Our starting design is a 90-residue minibinder that lays its second and third helices across the strands and loops of its target, a T9SS type A sorting domain-containing protein from Nitrosopumilales.

Here is the target: MRSRSAVIEAQFDNDKLILSGAVYKTLSFSEDLFIDIFDQRGNLVNEVALKDGASGHFSKVISQPFSPGVYVAQLEYHDLIVTDFFSVN

And here is the starting binder: QKEKKLQKIMDAYKEFIEEYSELTKQDMDEEDKEDLEEDFDNAKNLIERFIKYLEEKEEDEEEEEEKEDDVAFVNFLISQALKRIKKILQ

Structure prediction before any mutation:
């Protein structure tokens, strides 16, 4: 059985985006991971770095204005892609 | 109307399933097949969560532009999933 190499959860609360999850796969020390934030039409509106290869659990809080709408948070590394969506009222 | 929006989303979802089925007819090793199945299941779960979000959303008066954005969002989720699947097949 192929196990998950990462999970991501995105929640928007009180004008803050909370990105949490885990990366279970050991990554190269020379590579940074990024979480890309796309708007509902697929435009990249932010990119959040996970420093130091980010293996293990992570939690990031992003204080940035978002227009009302639905968004995607995507973590991509080689063939690993995990996504979640969040809404802004 | 809400029924029209949901029908467009279901049609896009059906097209995604059909395209995935066609892509998986290619010869590939078991590891690639497992990767494709995981990516497909993740995309399916995300689209289903979005549909549930739309069903639970209060929609007393919904603007026409908002309805089109919801359909566009599903198409975006599908395009990202197909992009990943095509990378595996390269």
């Amino acid at each position: 059985m192929r196990s998950r190499s990462a999970v991501i959860e995105a929640q928007f609360d009180n004008d803050k985006l909370i990105l949490s999850g885990a990366v279970y796969k050991t990554l190269s020390f020379s590579e940074d991971l990024f979480i890309d934030i796309f708007d509902q039409r697929g435009n990249l509106v932010n990119e959040v770095a996970l420093k130091d290869g980010a293996s293990g659990h992570f939690s990031k809080v992003i204080s940035q204005p978002f227009s009302p709408g639905v968004y995607v948070a995507q973590l991509e590394y080689h063939d690993l892609i995990v996504t979640d969506f969040f809404s802004v009222n | 109307q809400k029924e029209k929006k949901l029908q467009k989303i279901m049609d896009a979802y059906k097209e995604f399933i059909e395209e995935y089925s066609e892509l998986t007819k290619q010869d590939m090793d078991e590891e690639d097949k497992e990767d494709l199945e995981e990516d497909f299941d993740n995309a399916k779960n995300l689209i289903e969560r979005f549909i549930k979000y739309l069903e639970e959303k209060e929609e007393d008066e919904e603007e026409e532009e908002e309805k089109e954005d919801d359909v566009a969002f599903v198409n975006f989720l599908i395009s990202q999933a197909l992009k990943r699947i095509k990378k595996i097949l390269q």

The binder's Phe50, Phe73 and Phe76 rest on a largely nonpolar patch that includes the target's Phe38, Val70, Val72 and Phe85, with salt bridges around it. Nothing here is measured: every structure and outcome is a computed prediction. Each trial edits the best binder so far, which we call the parent sequence.

In trial 1, the p.Glu31Arg/p.Phe50Arg variant is predicted to lose much of its affinity. Glu31 pairs with the target's Arg2, and Phe50 lies on its Val70 and Phe85. The variant cannot be placed reliably, but charge repulsion and a buried arginine are both plausible costs.

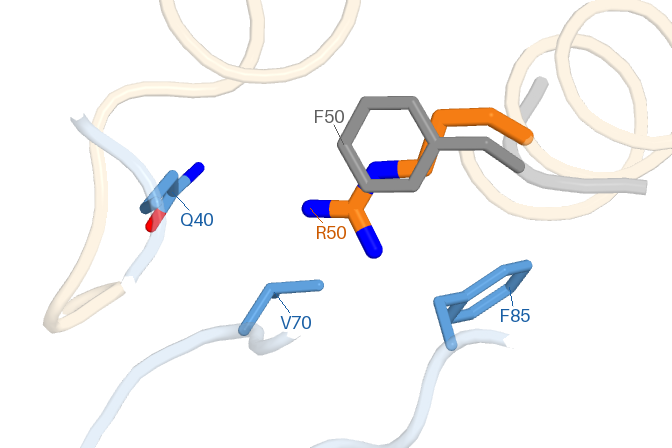
Here p.Phe50Arg is overlaid on the earlier pose by the target's Gln40, Val70 and Phe85, with the old side chain gray, the new orange and target residues blue. Each close-up shows one of several predicted models, with close polar atoms joined by dashes; the description keeps to bonds found in a majority of the models.

Trial 2, p.Glu31Lys/p.Arg49Phe, gives a far worse predicted binder. Again there is no trustworthy pose. Position 31 turns positive beside the target's Arg2, and phenylalanine cannot replace Arg49's salt bridge to the target's Asp84. Either could be responsible.

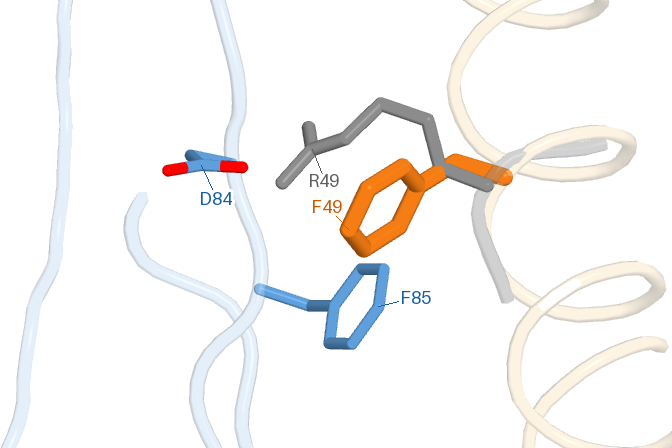
We see p.Arg49Phe overlaid on the earlier pose, near the target's Asp84 and Phe85.

If we introduce p.Asn42Asp/p.Arg84Asn, in trial 3, the target is expected to find a tighter partner. On helix 2, position 42 goes from no lasting contact to a salt bridge with the target's Arg4. On helix 3, Arg84 leans on the target's Ile81, whereas asparagine hydrogen-bonds to that residue's backbone. Either may help, and both enter the parent sequence.

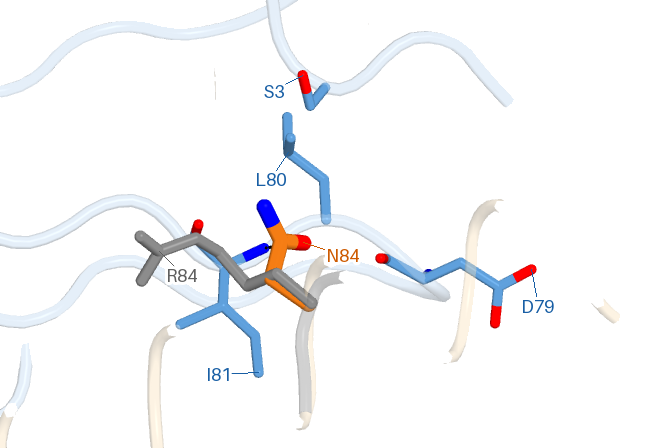
With the old binder overlaid on the new pose, p.Arg84Asn appears by the target's Asp79, Leu80 and Ile81.

Following p.Asp70Asn, trial 4, the modelled complex is more stable. Both side chains hydrogen-bond to the target's Gln40, so perhaps a neutral amide is simply cheaper to shield from water. The binder's Lys87 also gains a salt bridge to the target's Asp79. We carry this edit forward.

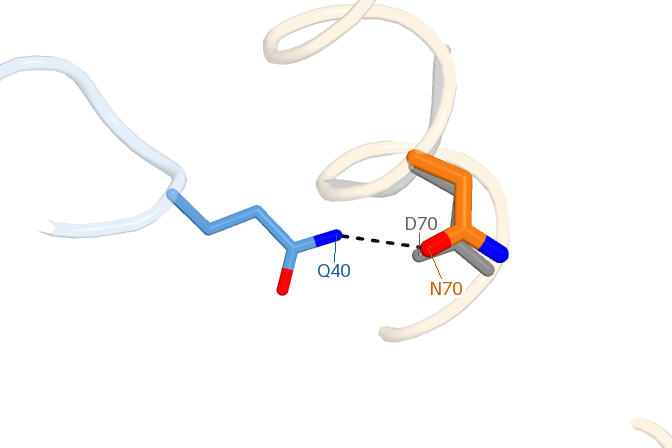
This is p.Asp70Asn beside the target's Gln40.

Our annotation for trial 5, p.Asp35Thr, is affinity-reducing, by prediction. Aspartate now only grazes the target's first three residues, while threonine packs and hydrogen-bonds with its Ser3. But the binder's Lys87 loses its new bridge and Ile88 leaves the target's Arg2, which may outweigh that gain.

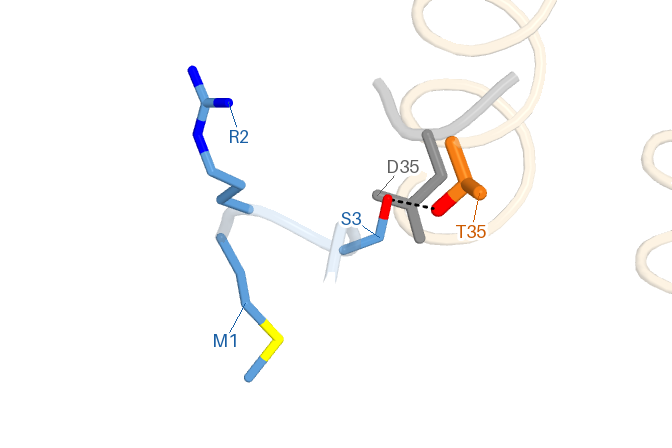
Here p.Asp35Thr faces the target's Met1, Arg2 and Ser3.

In trial 6, the p.Asn84Tyr variant is expected to roughly keep the affinity of the parent sequence. Tyrosine still packs on the target's Ile81, trading the backbone hydrogen bond for packing and a hydrogen bond with its Glu76. Meanwhile the binder's Lys87 leaves the target's Asp79. Gains and losses seem to cancel, and asparagine stays.

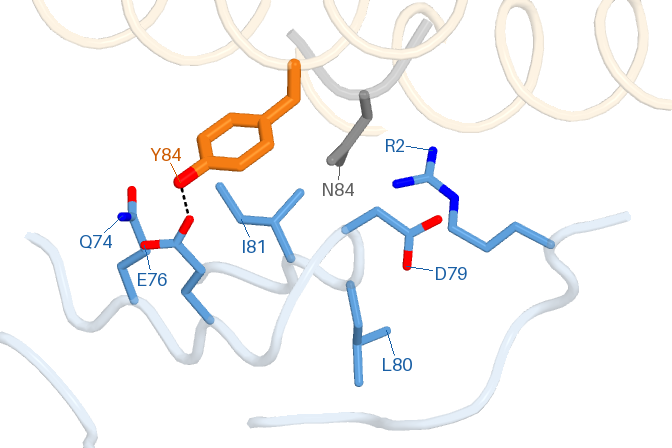
We see p.Asn84Tyr among the target's Glu76, Asp79 and Ile81.

Trial 7, p.Tyr53Phe/p.Ser79Lys/p.Asn84Trp, yields a much worse predicted binder. Position 53 shifts from the target's Val70 to its Phe85, still touching its Ser87, and position 79 makes no steady contact either way. Tryptophan covers the target's Asp79 and Ile81, but the backbone hydrogen bond and the binder's Lys87 bridge to Asp79 disappear. Its bulk may be awkward, though we cannot single it out.

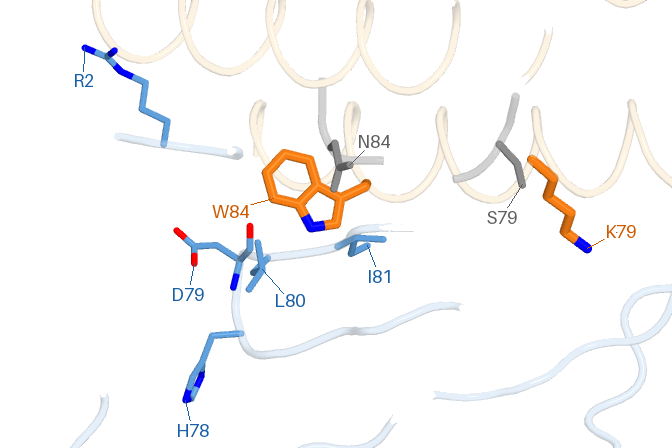
The edits p.Asn84Trp and p.Ser79Lys are drawn with the target's His78, Asp79, Leu80 and Ile81.

With p.Asp35Val/p.Tyr53His/p.Asn84Phe, trial 8, the target is predicted to find a far tighter partner. The pose shifts. Valine leaves the start of the target's chain for its Asp79 and Leu80, histidine settles on its Phe85 rather than Val70 and Ser87, and phenylalanine spans its Glu76, Asp79 and Ile81. The binder's Glu38 now hydrogen-bonds to the target's Ser5 and packs on its Leu80. Added nonpolar contact may favor this seating, but the credit is shared, and all three join the parent sequence.

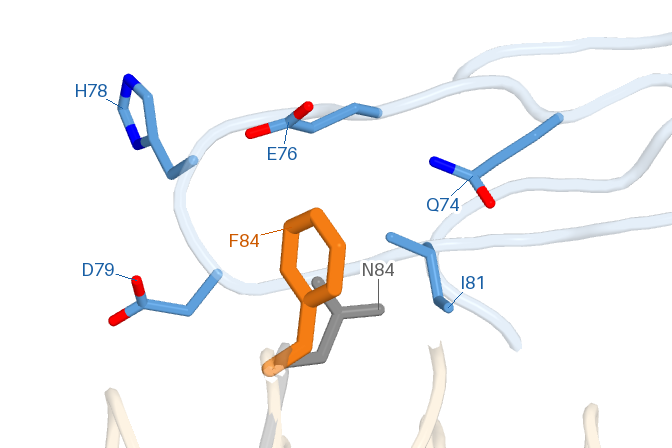
With the old binder overlaid on the new pose, p.Asn84Phe appears by the target's Glu76, Asp79 and Ile81.

Following p.Asp39Pro/p.Phe76Ile/p.Lys87Tyr, trial 9, the computed complex is much less stable. Asp39 hydrogen-bonds to the target's Ile81 backbone; proline only brushes that residue and probably strains helix 2. Isoleucine abandons the target's Phe38, Gly42 and Val72 for its Arg41. Tyrosine forfeits lysine's bridges to the target's Glu76 and Asp79. Any of these could matter.

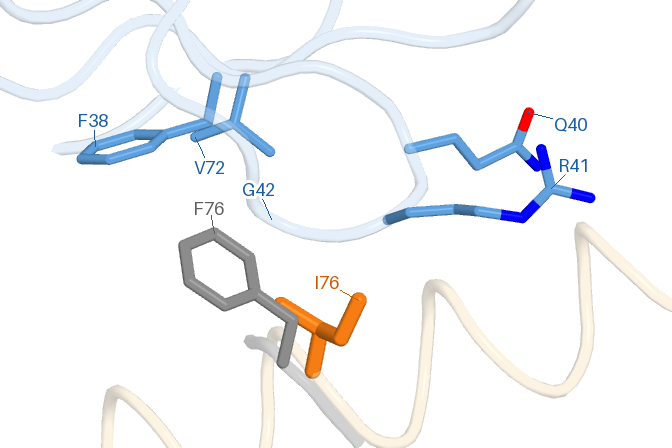
Here p.Phe76Ile sits near the target's Phe38, Arg41, Gly42 and Val72.

For trial 10, p.Glu30Gln/p.Phe73Met, the predicted annotation is affinity-reducing. Position 30 has no steady contact before or after. Methionine keeps most of Phe73's contacts but misses the target's Tyr71. A flexible chain may fill this site less well than a ring, though that edit is not tested alone.

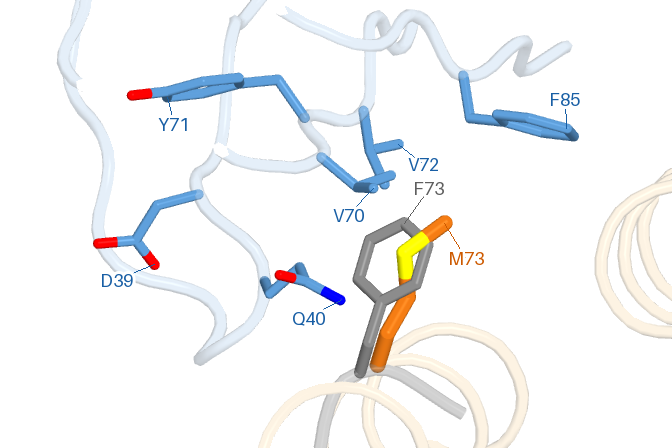
We see p.Phe73Met against the target's Gln40, Val70, Tyr71, Val72 and Phe85.

In trial 11, the p.Glu38Leu/p.Arg49Glu/p.Ala72Tyr variant is expected to lose a great deal of affinity. With no dependable pose, we reason from the parent sequence. Leucine cannot make Glu38's side-chain hydrogen bonds to the target's Ser5, glutamate at 49 would repel the target's Asp84, and tyrosine may crowd the target's Arg41, which Ala72 touches.

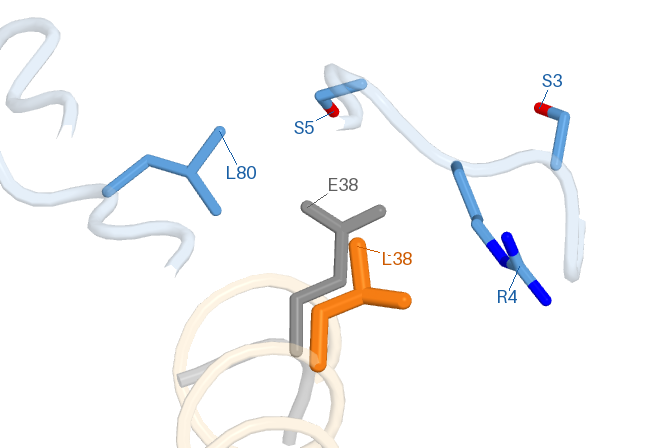
Overlaid on the earlier pose, p.Glu38Leu lies near the target's Arg4, Ser5 and Leu80.

Trial 12, p.Asp42Glu, makes a worse predicted binder. Like aspartate, glutamate packs on the target's Val82 and hydrogen-bonds to its Thr83 backbone and side chain. It even adds a salt bridge to the target's Arg4, so the contacts do not explain the decline.

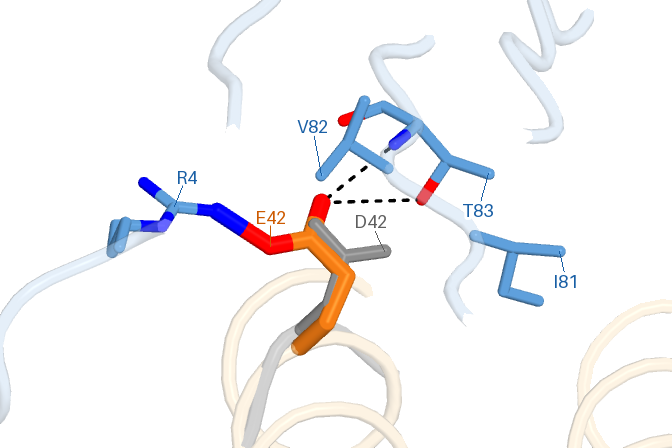
This is p.Asp42Glu with the target's Arg4, Val82 and Thr83.

If we build in p.Asp69Leu/p.Ala72Ser/p.Phe73Thr, trial 13, the target is expected to find a far looser partner. Leucine swaps a salt bridge to the target's Arg41 for packing, and serine loses touch with that arginine. Threonine hydrogen-bonds to the target's Gln40 but gives up all of the ring's packing. The pose shifts and the binder's Glu38 releases the target's Ser5, suggesting that this group helps seat the whole binder.

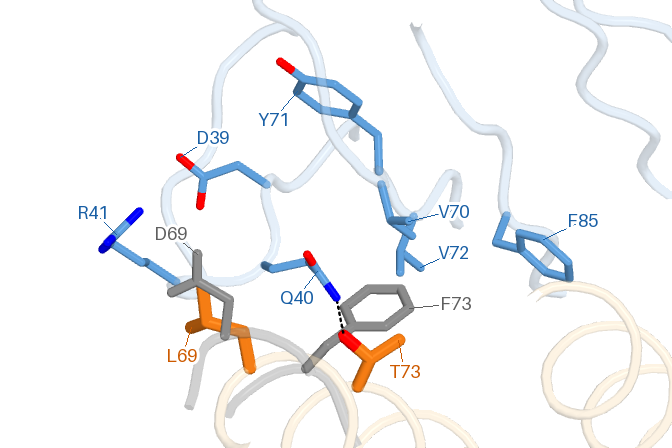
Here p.Phe73Thr and p.Asp69Leu face the target's Gln40, Arg41, Val70, Val72 and Phe85.

Following p.Val35Lys/p.Asp39His, trial 14, the modelled complex is far less stable. Lysine gains a salt bridge to the target's Asp79, and histidine packs on its Ile81 without the backbone hydrogen bond. Both lose the target's Leu80, as does the binder's Glu38, which also lets go of the target's Ser5. One new charge pair apparently cannot replace that close fit.

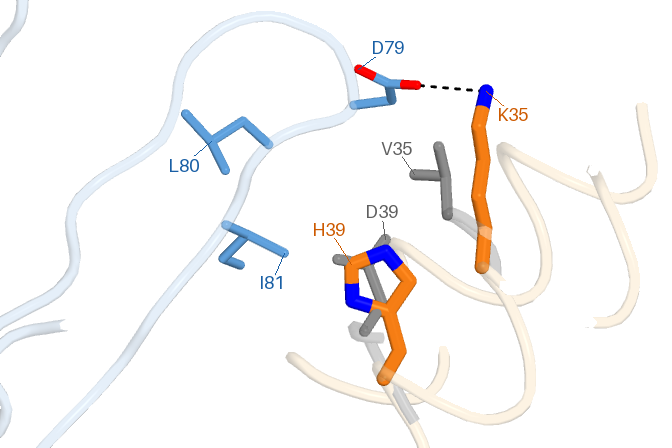
We see p.Asp39His and p.Val35Lys beside the target's Asp79, Leu80 and Ile81.

The predicted annotation for trial 15, p.Phe76Tyr/p.Ala81Gly, is strongly affinity-reducing. No convincing pose emerges. Tyrosine may push a hydroxyl into Phe76's site on the target's Phe38, Gly42 and Val72. Ala81 hardly reaches the target's Ile81, but glycine could weaken helix 3.

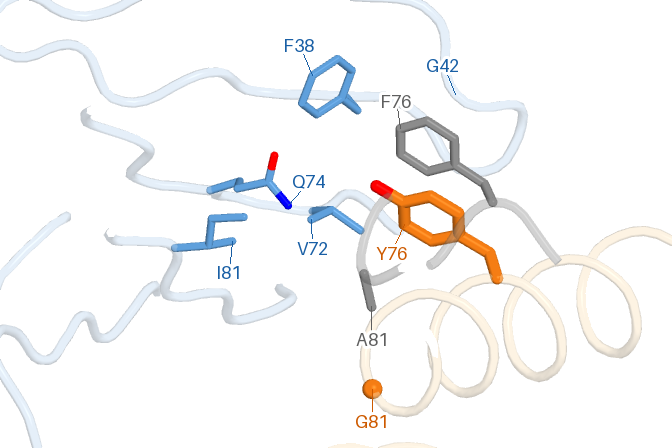
Overlaid on the earlier pose, p.Phe76Tyr and p.Ala81Gly appear with the target's Phe38, Gly42, Val72 and Ile81.

In trial 16, the p.Arg49Lys variant is predicted to keep about the same affinity. Lysine, like arginine, bridges to the target's Asp84 and lies on its Phe85, so either long, positive side chain seems to serve. The parent sequence keeps arginine.

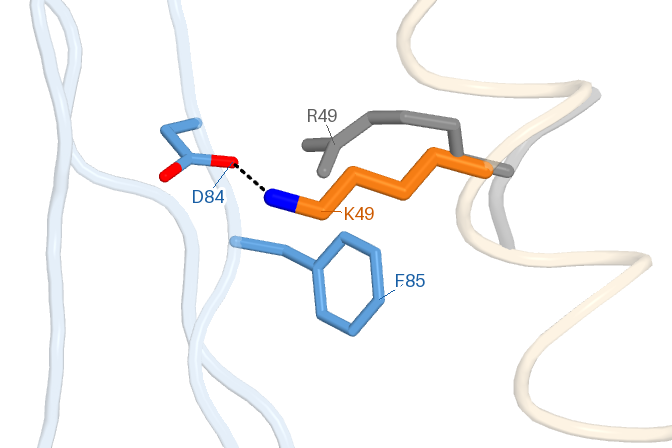
This is p.Arg49Lys by the target's Asp84 and Phe85.

Our best design is therefore the one from trial 8, carrying p.Asp35Val/p.Asn42Asp/p.Tyr53His/p.Asp70Asn/p.Arg84Phe. It is predicted to bind far better than the start, with a confidently modelled interface.

Its sequence is: QKEKKLQKIMDAYKEFIEEYSELTKQDMDEEDKEVLEEDFDDAKNLIERFIKHLEEKEEDEEEEEEKEDNVAFVNFLISQALKFIKKILQ

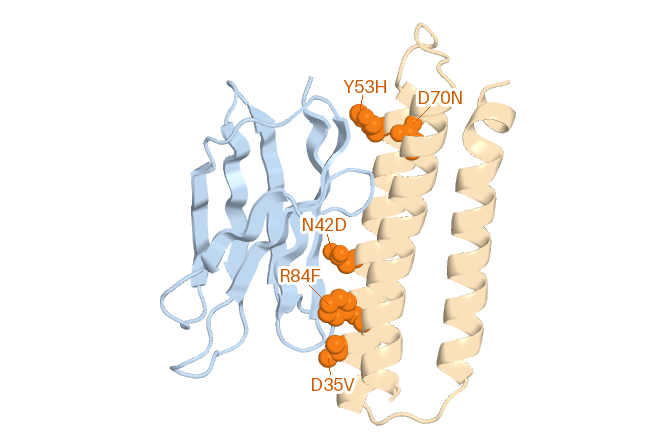
The whole complex shows the target in pale blue, the binder in pale orange and the changed side chains as orange spheres.

So what does this target want? The predictions favor binder phenylalanines at 50, 73 and 76 over the target's Phe38, Val70, Val72 and Phe85. They also favor the trio of Val35, His53 and Phe84, with valine and phenylalanine flanking the target's stretch from Asp79 to Ile81.

Around that packing, they favor Glu38, Asp39 and Asp42 hydrogen-bonding to the target's Ser5, Ile81 and Thr83, and neutral Asn70 at its Gln40. Charges are best kept complementary: arginine or lysine at 49 for the target's Asp84, Asp69 for its Arg41, and Lys87 for its Glu76 and Asp79.

They argue against shrinking the central rings or making them polar, reversing paired charges, lengthening Asp42, and putting proline or glycine into the contact helices, although most of that evidence comes from combined edits. And an extra salt bridge or hydrogen bond does not, by itself, ensure better predicted binding.